# Side-chain swaps in a minibinder against a bacterial cystatin domain

A surface of β-strands and loops poses a mixed chemical problem for a helical binder: nonpolar side chains must be covered closely, while exposed backbone groups need hydrogen-bond partners if they are taken out of water. The target here, a bacterial cystatin domain-containing protein, presented such a surface to a 69-residue minibinder.

Target sequence: MSEQAVLVGGWTAYHKLTAEDQAVFDQALKGFVGVQYVPFEVSTQVVAGTNYRFKCKSTVPLAKPIHGEAVVQIFKSLDGDAHITSITPI

Starting binder sequence: DNMSFEEKLAKVESLIREMMSMVKSGEAKKDPAKLHNLLEEAGKTAEGSPRLLRILYQALLKIIILYNQ

Predicted complex (target, then binder):
């Protein structure tokens, strides 16, 4: 079943990232320091642009790393850049 | 380590407050090495305690978001 953005208001089920999803994540995380995030699933919502919710494995890169999971939420406008809107622990 | 859980918790909370203060004041961007050292100290204090690691992890998510704004 293909991934489909809903027209307004609905979030898709979580699914594996497409190349486009990965590009949005990479762009929004450009320059972000302190924690490494590796997304493994994403859910999207179309709202004059697109909201993304990426489930990520996280690593705080200390001498003894702290590992966890978090949801990184990103908004990508139709004509603008993508930016992080929230990060929430799982 | 000879510290009790309560002493470790107090130290972790104190380090979290200091890191948050540095980020809110803008000092963290001017001295990222100091911020990293505080984070390393907090990680060392929480080492071996899942409860303290969870507390630290949750605080770090907030701190890191603010640092990147």

The binder faced the target mainly through helix 3, with further contacts from helix 2 and the intervening loop. All structures and changes in binding were computed from modelled interfaces, and none was measured. Each candidate carried one swap and was compared with the baseline, the best design up to that point.

## R54H

Histidine in place of R54, on binder helix 3, ranked worse than the starting design. The arginine had hydrogen-bonded to the backbone of target I90. The candidate could not be placed reliably on the target, leaving the histidine's contacts unknown.

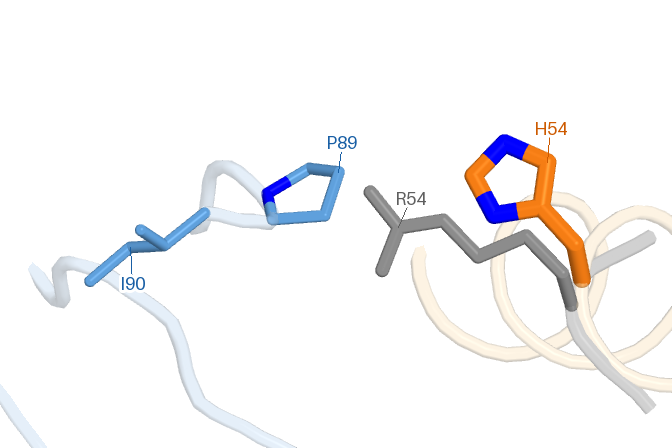
R54H beside target P89 and I90, with the old side chain in gray, the new one in orange and target residues in blue. Here and below, any dashes link polar atoms that lie close in one sampled model; the text counts only contacts that most of the models share.

## R54M

Methionine at the same position also underperformed in silico. Its side chain could not donate arginine's hydrogen bond to target I90, but without a dependable model of the complex, the cause of the loss stayed uncertain.

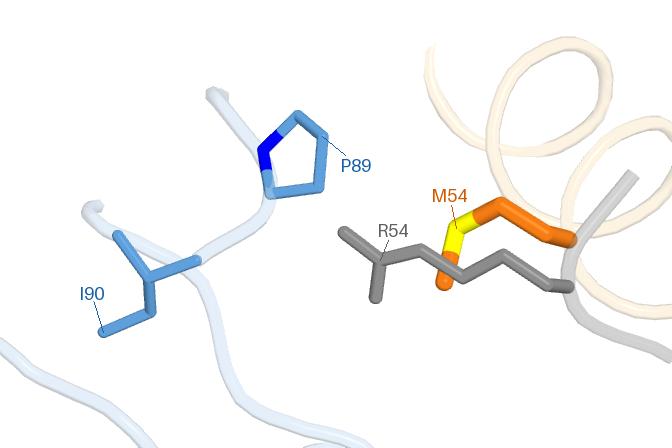
R54M beside target P89 and I90.

## E40R

The charge reversal E40R, on binder helix 2, brought a large predicted loss. Glutamate had rested against target L62 and hydrogen-bonded to the backbone of A63. No trustworthy binding mode emerged for the candidate, plausibly because arginine is longer and cannot accept a hydrogen bond.

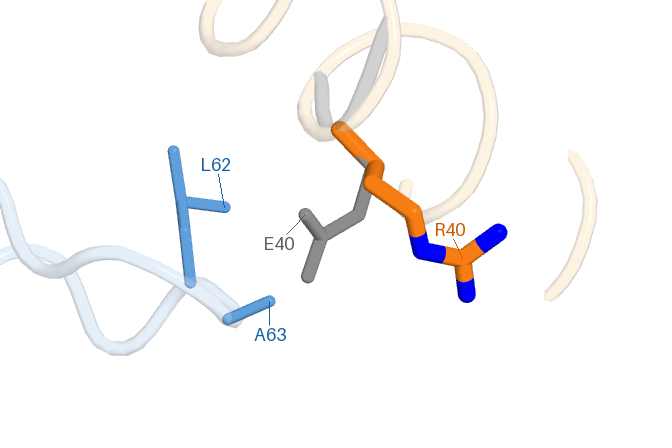
E40R, superimposed on the earlier design's pose, with target L62 and A63.

## Y67W

Y67W, near the end of binder helix 3, ranked far worse. Tyrosine had lain against V33 in a target loop, whereas the candidate's placement was uncertain. The larger indole may have been difficult to accommodate there.

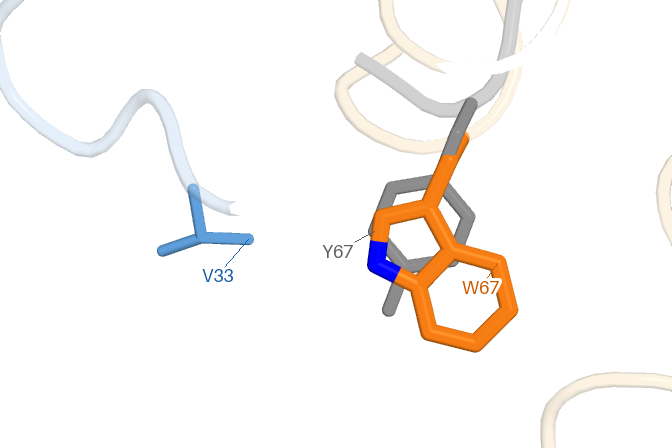
Y67W next to target V33.

## Y57R

With arginine replacing Y57 on helix 3, the binder was predicted to bind much more weakly. Tyrosine had covered target I66 and G68 while hydrogen-bonding to S58 and the E69 backbone. The candidate lacked a reliable bound orientation; a flexible cation was presumably a poor substitute for a flat, hydroxyl-bearing ring.

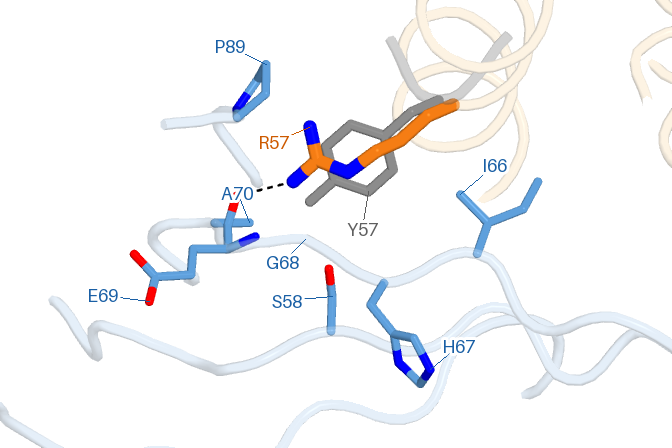
Y57R among target S58, I66, G68, E69 and their neighbours.

## I64M

I64M, on binder helix 3, came out ahead in the prediction and became the baseline. Isoleucine had contacted target F32, G34 and V35. Methionine kept G34 and V35 but left F32, while binder L61 gained a contact with target V35. An unbranched, flexible side chain may have let the helix settle more comfortably against this loop.

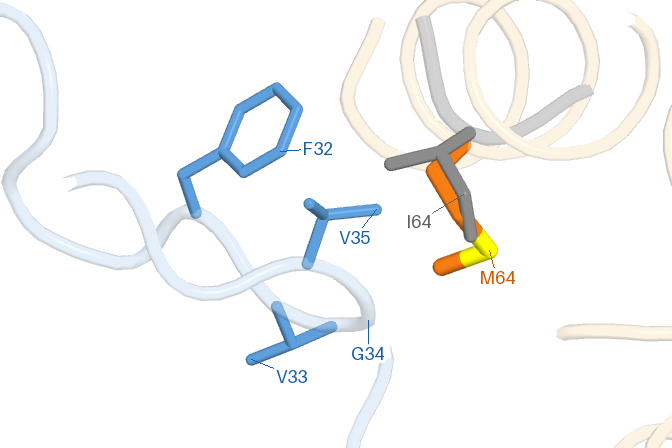
I64M against target F32, V33, G34 and V35.

## L60I

Exchanging binder L60 for its isomer isoleucine gave a predicted gain, and the swap was carried forward with I64M. Both side chains reached from helix 3 to V60 on a target strand. The contacts therefore did not explain the improvement, although a subtle difference in fit was possible.

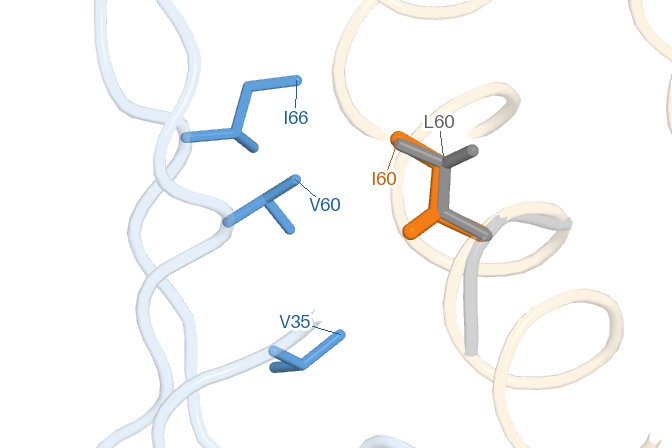
L60I with target V35, V60 and I66.

## E40F

The E40F candidate fell far behind the baseline in the prediction. Glutamate had packed against target L62 and A63 and bonded to the A63 backbone; phenylalanine only grazed A63. Loss of both packing and the hydrogen bond probably outweighed a new contact between binder M64 and target V33.

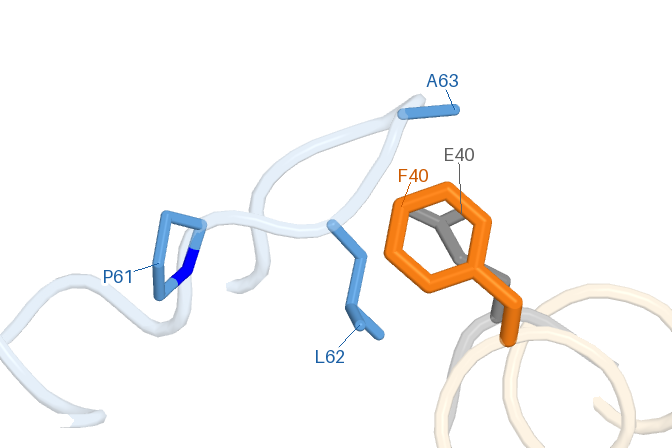
E40F beside target P61, L62 and A63.

## M64Q

M64Q left the ranking essentially unchanged, so methionine stayed. Where methionine had touched target G34 and V35, glutamine met F32, V35 and Y37, and hydrogen-bonded to Y37 and the backbone of V33 and V35. These bonds may only have repaid the cost of removing the amide from water. The tie was also consistent with a preference for unbranched side chains here.

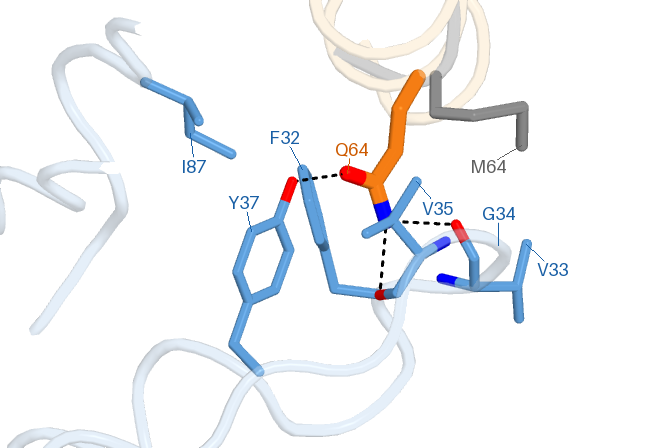
M64Q with target F32 through V35, Y37 and I87.

## I65M

Methionine at position 65 of binder helix 3 ranked level with isoleucine and was not adopted. The baseline isoleucine lay against target F32 and I87, and methionine against S86 and I87. The exchange of one neighbour for another was apparently an even trade.

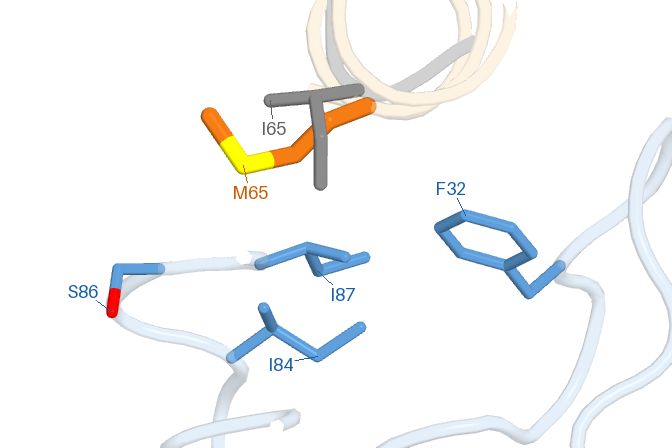
I65M near target F32, I84, S86 and I87.

## L39F

L39F, on binder helix 2, made no appreciable predicted difference, and leucine was kept. In the baseline, leucine only brushed target L62. Phenylalanine made fuller contact with it, and binder M64 picked up target V33, suggesting that extra packing at these spots was worth little.

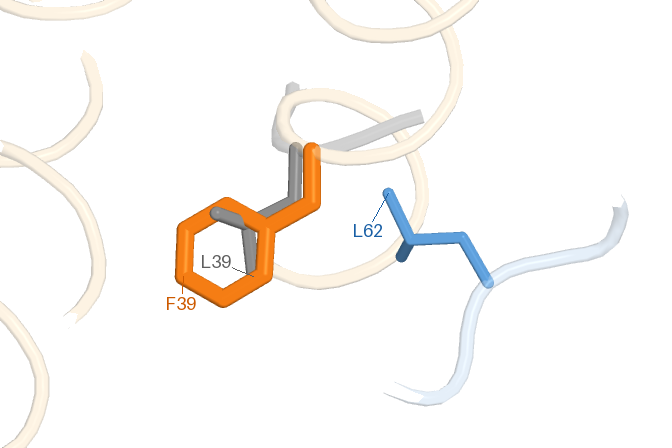
L39F next to target L62.

## E47Q

Neutralizing the binder loop residue E47 with glutamine produced a near tie in silico, leaving the baseline unchanged. The salt bridge to target K64 disappeared, but packing against that lysine persisted, and binder M64 again reached target V33. The ion pair probably contributed little, as is common where water competes for the charges.

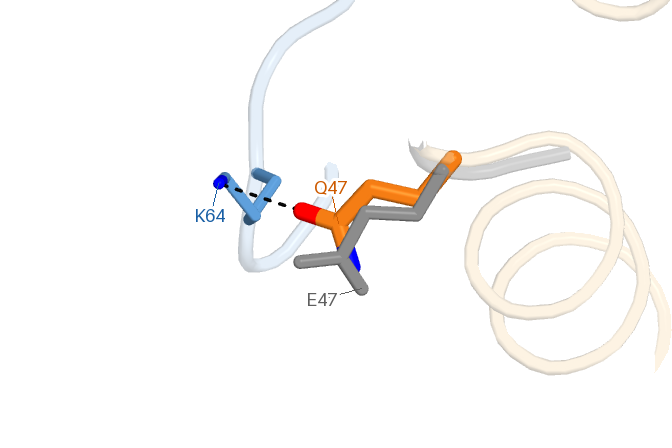
E47Q next to target K64.

## Y57E

Y57E underperformed the baseline by a wide margin in silico. Tyrosine had packed against target I66, G68 and P89 and bonded to S58 and the E69 backbone. Glutamate made only glancing contact with S58, G68, E69 and P89, and binder M64 meeting target V33 did not compensate. Since either charge fared badly here, loss of the tyrosine's packing and hydrogen bonds was the likely common cause.

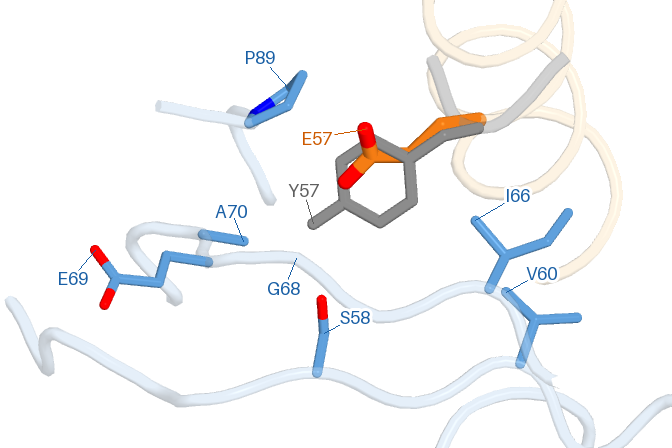
Y57E among target S58, I66, G68, E69, P89 and nearby residues.

## R54I

The R54I candidate was predicted to bind about as tightly as the baseline, which retained arginine. Isoleucine gave up the hydrogen bond to target I90 and found no lasting contact of its own. That bond thus seemed dispensable, and its loss alone could not account for the histidine and methionine results. Those swaps preceded I64M+L60I, however, so the backgrounds differed.

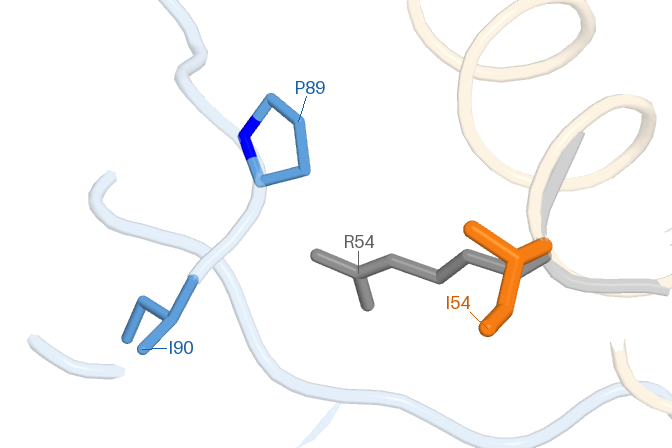
R54I beside target P89 and I90.

## N68A

Trimming binder N68 to alanine, at the end of helix 3, led to a predicted loss. Contact with target F32 survived and binder M64 gained target V33, but the hydrogen bond to the V33 backbone was gone. The asparagine's value therefore probably lay in its amide.

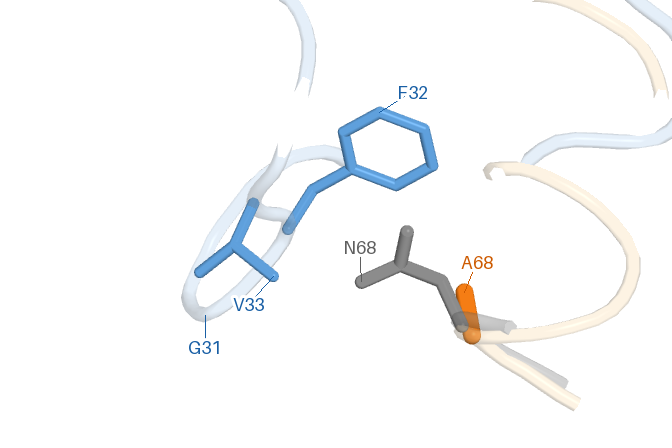
N68A with target G31, F32 and V33.

## L61D

Aspartate in place of L61, midway along binder helix 3, ranked far worse. Leucine had bridged target V35 and P89, and the candidate yielded no credible bound arrangement. Burying a carboxylate among these nonpolar residues would be expected to carry a heavy desolvation cost.

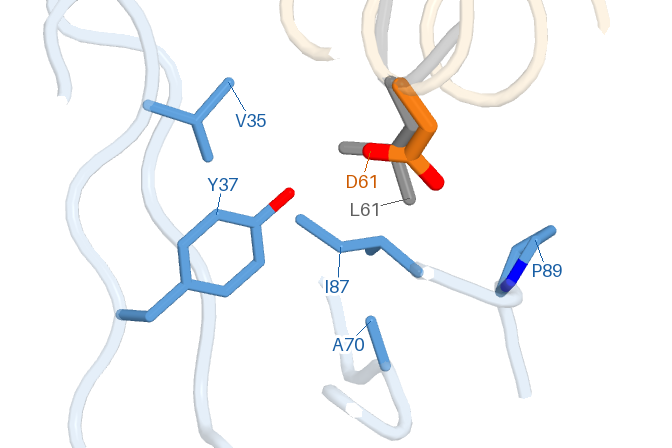
L61D, superimposed on the earlier design's pose, with target V35, Y37, A70, I87 and P89.

## I65F

I65F outperformed the baseline in silico and was kept alongside L60I+I64M. Isoleucine had touched target F32 and I87, whereas phenylalanine lay along the strand formed by I84, T85, S86 and I87. A broad, rigid ring probably covered this strand more effectively than either isoleucine or the flexible methionine.

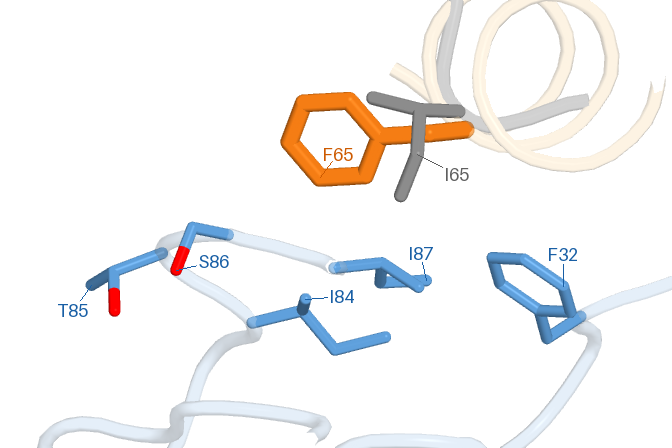
I65F with target F32 and I84 through I87.

## E40Q

E40Q came out roughly even with the new baseline in the prediction, and glutamate remained. Glutamine no longer packed against target A63 but preserved the hydrogen bond to its backbone and the contact with L62; binder M64 also touched target V33. Set beside arginine and phenylalanine, this suggested that size and hydrogen-bond acceptance mattered more than negative charge.

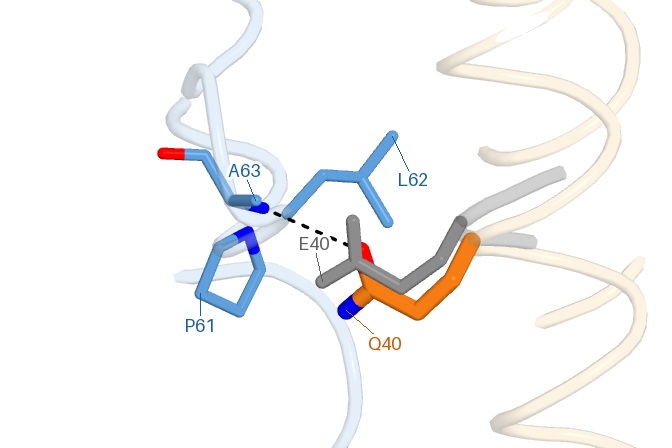
E40Q beside target P61, L62 and A63.

## L60I+I64M+I65F

The best design overall carried L60I+I64M+I65F, all on helix 3. It ranked far better than the starting design, and its interface was predicted with confidence.

Final binder sequence: DNMSFEEKLAKVESLIREMMSMVKSGEAKKDPAKLHNLLEEAGKTAEGSPRLLRILYQAILKIMFLYNQ

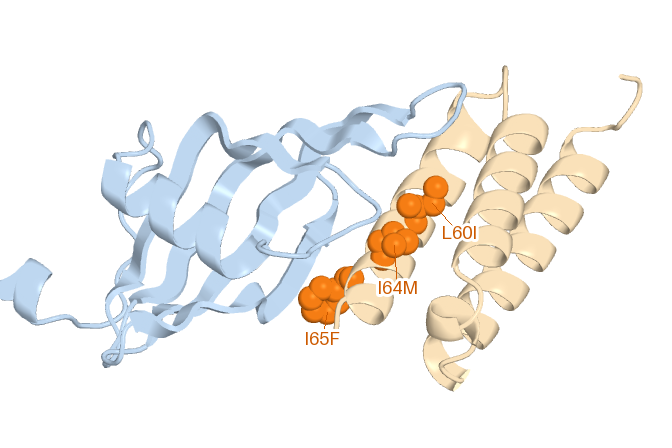
The final complex, with the target in pale blue, the binder in pale orange and the side chains of L60I+I64M+I65F as orange spheres.

The predictions favored a binder with a well-fitted, largely nonpolar face on helix 3. This meant isoleucine at binder position 60 against target V60, leucine at 61 among target V35, I87 and P89, and phenylalanine at 65 along the target strand from I84 to I87. At binder position 64, facing the target loop around V35, unbranched methionine and glutamine served about equally well.

Around this face, the predictions favored side chains that hydrogen-bonded to the target backbone: tyrosine at binder position 57 for target E69, asparagine at 68 for target V33, and glutamate or glutamine at 40 for target A63. The charge of binder E47 and added bulk at 39 mattered little, while position 54 gave mixed results.

The swaps to avoid, according to the predictions, were charged replacements for binder Y57, aspartate at 61, arginine or phenylalanine at 40, tryptophan for Y67 and, less severely, alanine at 68 and histidine or methionine at 54.